The target is a surface-adhesin E family protein from Noviherbaspirillum humi.

Target sequence: MKKALLPNEKLLLIAVFATAPAWASWTQVATHDAADVYVDLATVESVGNSKQLWMLANFKERGQGGELSLRSHIEIDCSQHATRQLKGFGHDEAMGKGQMMFSVFKPGDWKEIEGTTGDAVMKVVCSS

Starting binder: PIFIITEDYVGIFIPDGDNVITYIVDLETGKVWRSEVPKSEVNDFFEGKEIDSEEVPYPKELVERGLFLYDHFKDQFDKVL

In silico complex, binder last:
Amino acid sequence: MKKALLPNEKLLLIAVFATAPAWASWTQVATHDAADVYVDLATVESVGNSKQLWMLANFKERGQGGELSLRSHIEIDCSQHATRQLKGFGHDEAMGKGQMMFSVFKPGDWKEIEGTTGDAVMKVVCSS
Amino acid sequence: PIFIITEDYVGIFIPDGDNVITYIVDLETGKVWRSEVPKSEVNDFFEGKEIDSEEVPYPKELVERGLFLYDHFKDQFDKVL
């Protein structure tokens, strides 16, 4: 059996047992069949031609990752009506509470925003 | 188990009493490294300290779970937005 030194710098992104910040200020912007949807308006930030912000989905059914809520740092292109996740966290309780079950630090692909939930989020984030 | 998925690796963290068993799957090479880290030292691990680890055989079920969770993360977001 060989021992090796693992380069740990790639693991500096989060603490494994971290919970959502207690000071997050969630505003509900929509009710979807699958989830209630919240945004943290204090985190809305203009980055180039996009907006970035934290969004939270409170799911009505526990996901197969063990999660009842998903916190996502997302990017919205208001002119293209598109979004992508930059990173996110699945929590086993609602509102980003409880155990963090998984996290993803790989930006997703751009996708078109559609539907009444998408309209509500776009209206709140992209108002001129 | 707790999963952390990045562009370069999949981290799998399994609490075991006062320790956490870790698996780091290097996505470039396919090599898998296992260690045990005391819970009191987990933050030091994430701050990039070198730790004793051993290369282990590919833990198929755990890695497939991590790959599933990446797609699952996308699918859950796509449900609402």

None of these binders has been made or tested, so every structure and outcome here is a computed prediction.

## Positions 73 and 74

In the binder's second helix, Phe73 rests against the target's Leu70, Gln85, Lys87, Gly88, Phe102 and Val104, while Lys74 only grazes Gln85. What happens with Phe73→Met and Lys74→Phe together?

The calculation favors this variant, which becomes the incumbent, the design each next variant is built on and compared with. Met73 keeps most of the old contacts and adds the target's Phe89 and Ser103, while Phe74 covers Gln85, Val104, Pro107 and Gly108. A flexible methionine beside a new ring may fill this surface more fully, though neither replacement can be credited alone.

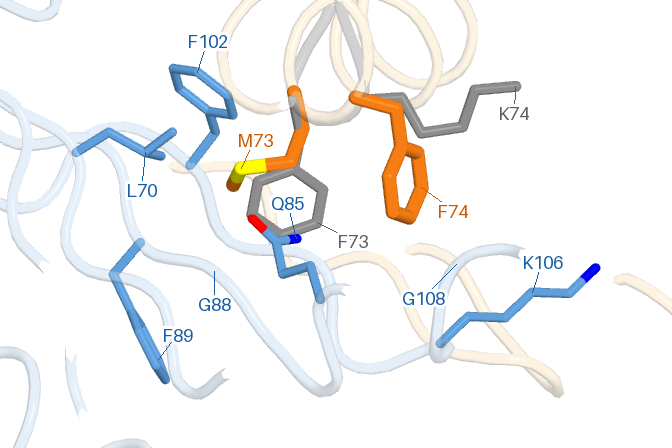
Phe73→Met and Lys74→Phe near the target's Leu70, Gln85 and Phe102, with old side chains gray, new ones orange and target residues blue. Throughout, dashed lines are the polar contacts of just the one model drawn; the text goes by what most predictions agree on, which may be fewer bonds.

## Positions 1 and 78

The binder's Pro1 brushes the target's Met101, and Asp78 in the second helix forms a salt bridge with the target's Lys111. How does Pro1→Tyr with Asp78→Glu fare?

It ranks lower and is dropped. Tyr1 gains no substantial contact, and Glu78 touches Lys111 without the salt bridge. The longer acid may misplace its charge, but either replacement could be responsible.

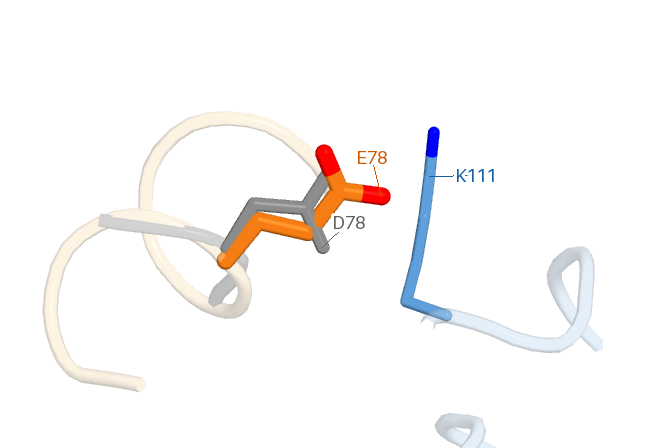
Asp78→Glu beside the target's Lys111.

## Position 33

Trp33, in the binder's fourth strand, lies against the target's Lys2. What does Trp33→Phe do?

The ranking hardly moves, so tryptophan stays. Phe33 meets the target's Ala4 instead, suggesting that either ring can serve beside the target's N-terminal strand.

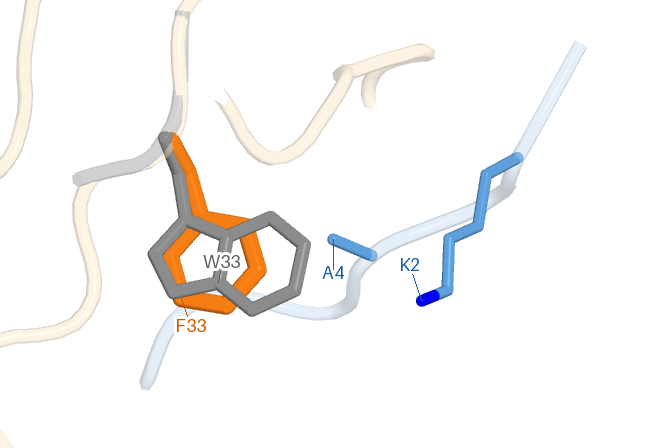
Trp33→Phe with the target's Lys2 and Ala4.

## Position 79

In the binder's second helix, Lys79 touches the target's Ala34 and hydrogen-bonds through its backbone to His32. Does Lys79→Gln change anything?

Predicted binding is about the same, and the incumbent stands. Gln79 keeps both interactions, as one might expect when neither requires a positive charge.

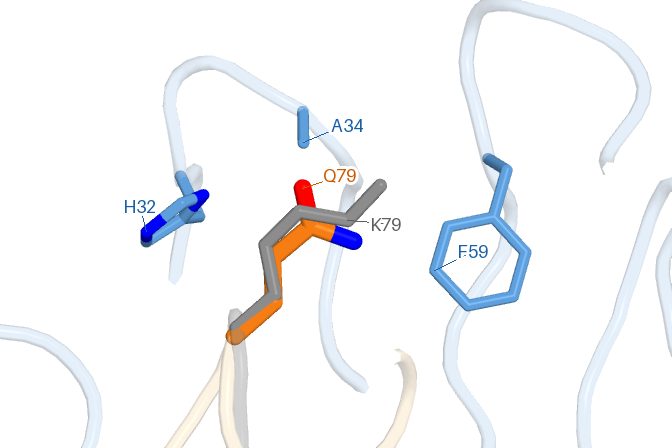
Lys79→Gln near the target's His32, Ala34 and Phe59.

## Position 9

Tyr9, in the binder's second strand, leans on the target's Pro7. What follows from Tyr9→Leu?

The calculation has no real preference, and tyrosine remains. Leu9 makes no lasting contact with the target, so the ring's contact probably contributes little.

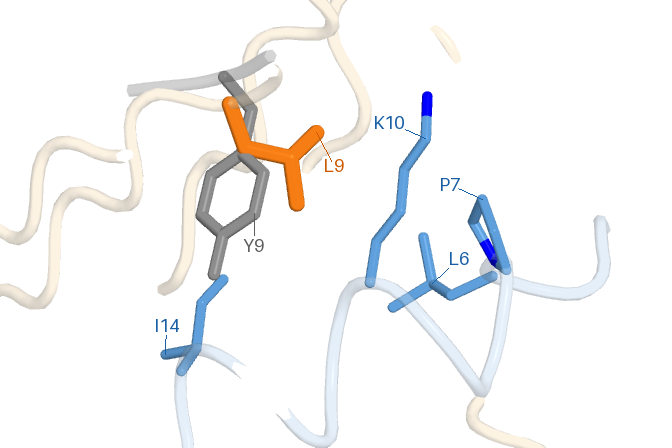
Tyr9→Leu near the target's Leu6, Pro7 and Ile14.

## Positions 2 and 55

Ile2, in the binder's first strand, contacts the target's Gln99, and Glu55, in the fifth, forms a salt bridge with the target's Lys2. Where does Ile2→Ala with Glu55→Met rank?

It comes out about level with the incumbent and is not kept. Ala2 merely skims the target's Met100 and Met101, and Met55 has no persistent partner. Both old interactions seem dispensable, unless opposing effects cancel.

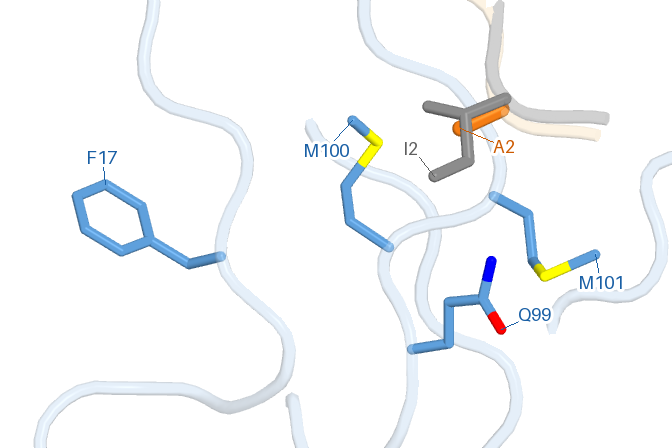
Ile2→Ala near the target's Gln99, Met100 and Met101.

## Position 45

Phe45, in the binder's first helix, sits against the target's Leu6. What comes of Phe45→Met?

This variant is predicted to bind better and becomes the incumbent. Met45 still touches Leu6, so its own contacts do not explain the gain. Elsewhere, the binder's Ile2, Phe3 and Ile4 pick up the target's Met100, Phe102 and Ile14, respectively, while some other contacts lapse. Perhaps the flexible side chain lets the first strand settle more closely.

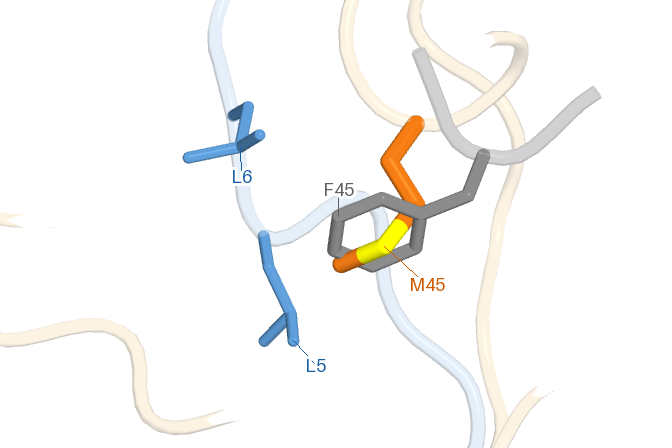
Phe45→Met beside the target's Leu5 and Leu6.

## Positions 47 and 78

Glu47, in the binder's first helix, makes only glancing contact with the target's Asn8, and Asp78 still pairs with the target's Lys111. What about Glu47→Asp with Asp78→Glu?

The two designs rank about equally, and the incumbent holds. Asp47 stays marginal, and Glu78 again loses the salt bridge. That bridge therefore looks inessential, which casts some suspicion on Pro1→Tyr in the earlier pair, although the backgrounds differ.

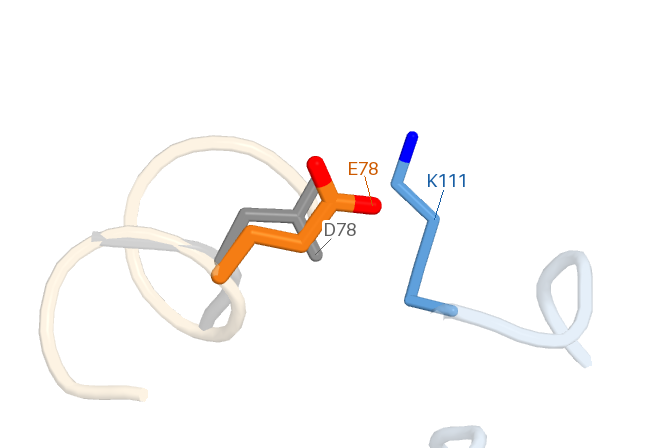
Asp78→Glu next to the target's Lys111.

## Position 70

The binder's Tyr70, in the second helix, spans the target's Val104 and Lys106. How is Tyr70→Leu received?

It is neither favored nor disfavored, so tyrosine stays. Leu70 keeps Val104 and gives up Lys106, suggesting that a nonpolar contact with the valine is enough here.

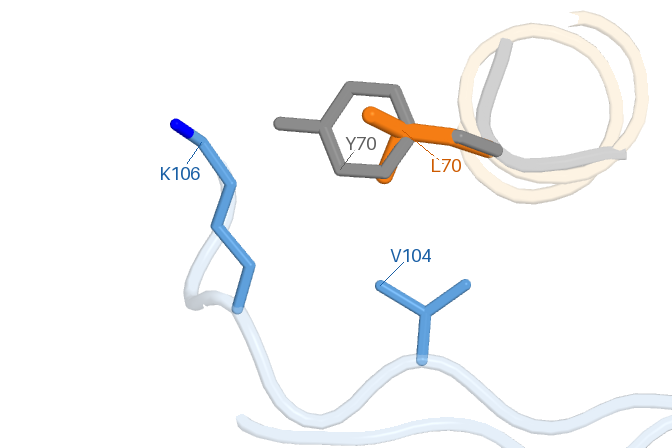
Tyr70→Leu with the target's Val104 and Lys106.

## Positions 53 and 77

Ser53, in the binder's fifth strand, pairs backbone to backbone with the target's Met1 and touches Leu5. Phe77, in the second helix, nestles among the target's Met55, Ser72, Ile74, Thr83, Arg84 and Gln85. What is the effect of Ser53→Phe with Phe77→Gln?

The calculation strongly disfavors the pair, and it is discarded. Phe53 shifts the backbone pairing to the target's Lys2 and touches Ala4 and Leu6. Gln77 contacts the target's Met55 and Leu70 and hydrogen-bonds to Ser72, but loses the ring's other partners. A polar amide is probably a poor substitute in this partly hydrophobic site, though the shifted strand may share the blame.

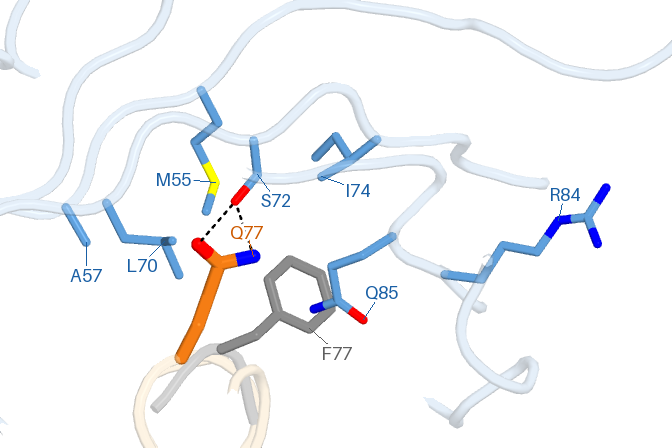
Phe77→Gln among the target's Met55, Leu70, Ser72, Ile74 and Gln85.

## Position 51

Ile51, in the binder's fifth strand, shares a backbone hydrogen bond with the target's Lys3. Does Ile51→Met matter?

Predicted binding barely changes, and isoleucine is retained. Met51 makes the same bond, which presumably asks little of the side chain.

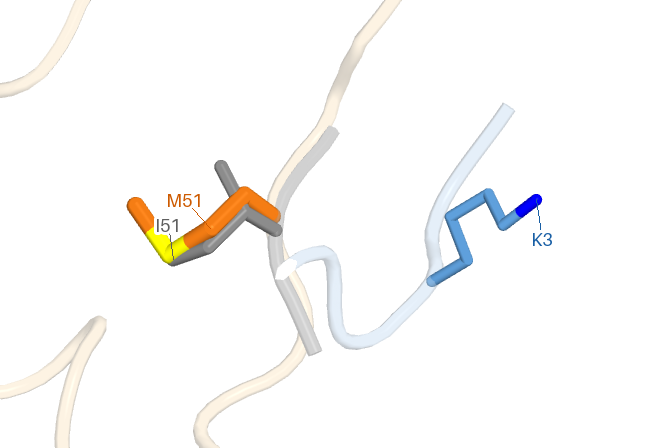
Ile51→Met beside the target's Lys3.

## Position 53

The binder's Ser53 still pairs with the target's Met1 and touches Leu5. How does Ser53→Pro compare?

It is predicted to bind worse and is set aside. Pro53 holds no stable contact, and the binder's Ile2 and Ile4 also lose some hydrophobic partners. Proline lacks an amide hydrogen and restricts the backbone, so it probably disrupts the strand pairing.

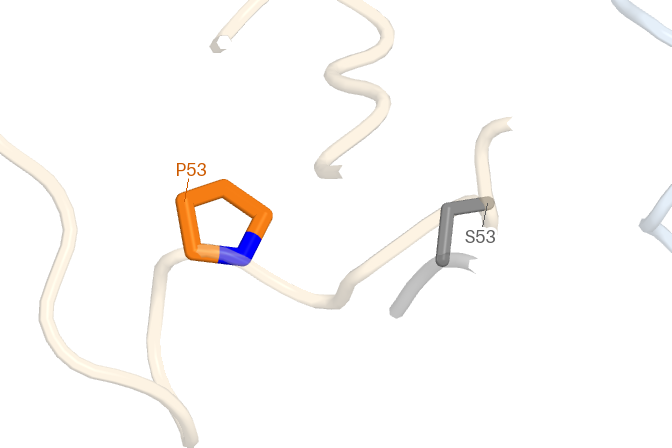
Ser53→Pro, with the old binder overlaid on the new pose and no target residue close enough to draw.

## Position 80

Near the end of the binder's second helix, Val80 rests on the target's Ala57. What does Val80→Lys bring?

The variant ranks far lower, so valine stays. Lys80 leaves Ala57 and only brushes the target's His32, Glu114, Gly115 and Thr116. The binder's Lys79 gains a salt bridge to the target's Asp33, but Ile2 and Ile4 lose the target's Met100. A long, charged side chain likely cannot occupy valine's small nonpolar site, unsettling the wider interface.

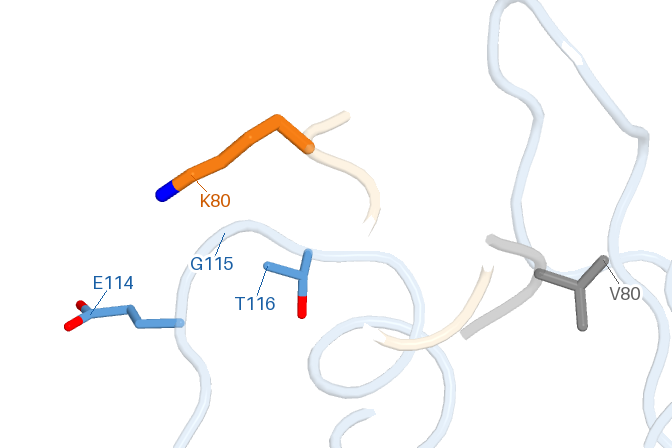
Val80→Lys near the target's Glu114, Gly115 and Thr116, with the old binder overlaid on the new pose.

## Position 9 again

In this incumbent, the binder's Tyr9 touches the target's Leu6 and Pro7. What happens with Tyr9→Lys?

The ranking is essentially unchanged, and so is the incumbent. Lys9 keeps only Pro7. With leucine also tolerated, this position appears to contribute little.

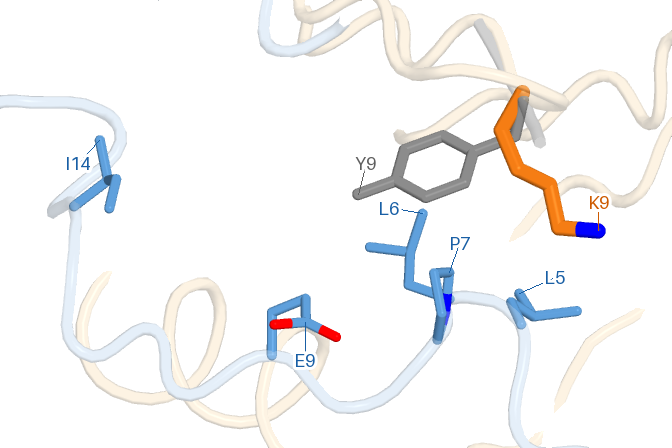
Tyr9→Lys near the target's Leu6, Pro7 and Glu9.

## Position 45 again

The binder's Met45 lies against the target's Leu6. Where does Met45→Ile land?

It finishes roughly even, and methionine remains. Ile45 also touches Leu6. Since isoleucine is branched and less flexible, the earlier gain may owe more to shedding a bulky ring than to flexibility.

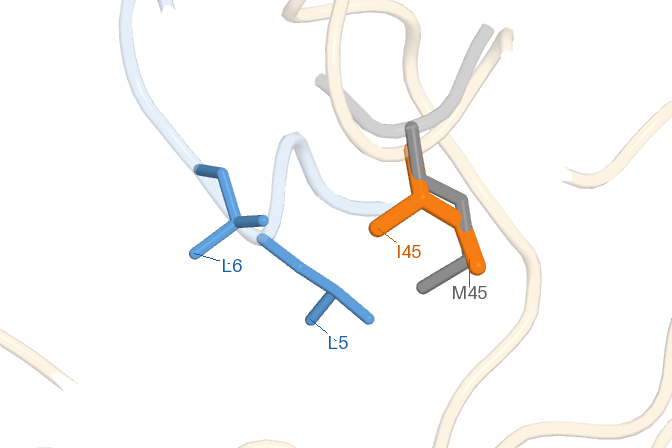
Met45→Ile beside the target's Leu5 and Leu6.

## Positions 4 and 72

Ile4, in the binder's first strand, sits among the target's Ile14, Val16, Met100 and Phe105. His72, in the second helix, touches the target's Gln64 and Phe102 and hydrogen-bonds to Glu67. How do Ile4→Thr and His72→Asp fare together?

Predicted binding is much worse, and both are dropped. Thr4 hydrogen-bonds to the target's Ser103 but keeps only Phe105 of its old partners, while Asp72 has no lasting contact. Threonine may be too polar for this cluster, and the target's Glu67 may repel aspartate; the two effects cannot be separated.

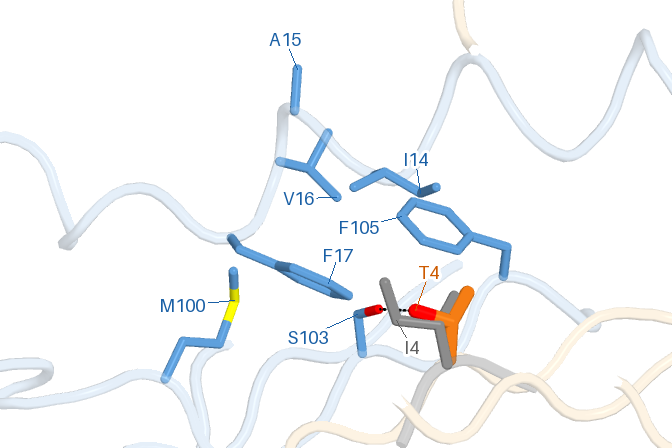
Ile4→Thr near the target's Ile14, Val16, Met100, Ser103 and Phe105.

## Positions 4 and 50

The binder's Ile4 occupies that same cluster, and Glu50, in a binder loop, lies along the target's Lys3 and Ala4. What results from Ile4→Phe with Glu50→Gln?

The calculation disfavors this variant, leaving the incumbent in place. Phe4 retains only the target's Met100, and Gln50 moves to the target's Leu5 and Asn8. Position 4 may need isoleucine's shape as well as its hydrophobicity, although it was never changed alone.

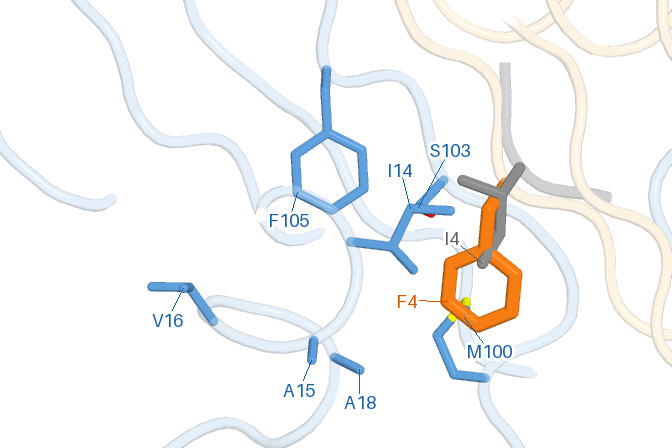
Ile4→Phe near the target's Ile14, Val16, Met100 and Phe105.

## Position 47

The binder's Glu47 scarcely reaches the target's Asn8. What does Glu47→Tyr do?

It ranks about the same and is not adopted. Tyr47 contacts the target's Leu13 and hydrogen-bonds to the backbone of Ile14. These added contacts bring no predicted gain, perhaps because this stretch of the target is flexible.

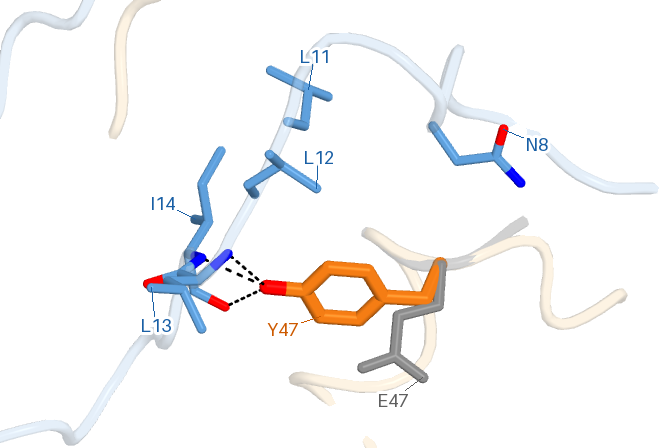
Glu47→Tyr near the target's Asn8, Leu13 and Ile14.

## What the predictions favor

The best design carries Phe45→Met, Phe73→Met and Lys74→Phe. It ranks far higher than the starting binder, and its interface is predicted with confidence.

Final binder: PIFIITEDYVGIFIPDGDNVITYIVDLETGKVWRSEVPKSEVNDMFEGKEIDSEEVPYPKELVERGLFLYDHMFDQFDKVL

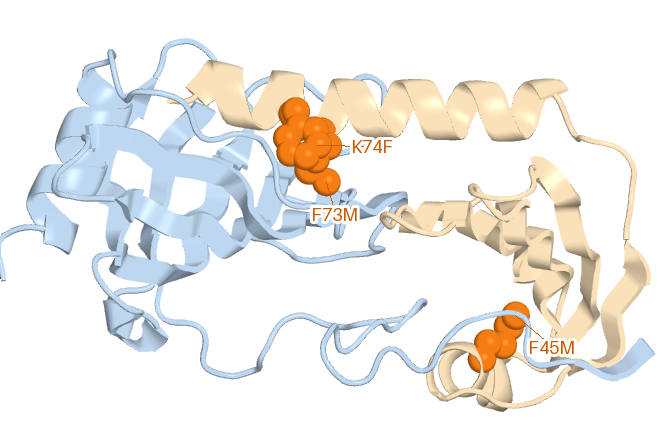
The final complex, with the target pale blue, the binder pale orange and the side chains that differ from the start as orange spheres.

The predictions favor a binder whose second helix lays nonpolar side chains across the target's strands: methionine at 73 with phenylalanine at 74 around the target's Gln85 and Val104, and a small hydrophobic residue at 80 against Ala57. They also support keeping the binder's Phe77 by the target's Met55 and Ile74, His72 by Glu67, and Ile4 in its hydrophobic cluster, though these were only changed in pairs.

Backbone pairing holds the binder's Phe3 and Ile5 to the target's Met101, Ser103 and Phe105, and the binder's Ile51 and Ser53 to the target's N-terminal strand. At binder position 45, a nonaromatic hydrophobic side chain is favored against the target's Leu6. Positions 9, 33, 47, 51, 70 and 79 tolerate the replacements tried, without predicted benefit.

The calculation argues most directly against lysine at 80 and proline at 53, and more tentatively against polar residues at 4 and 77, a bulky ring at 4 and an acid at 72.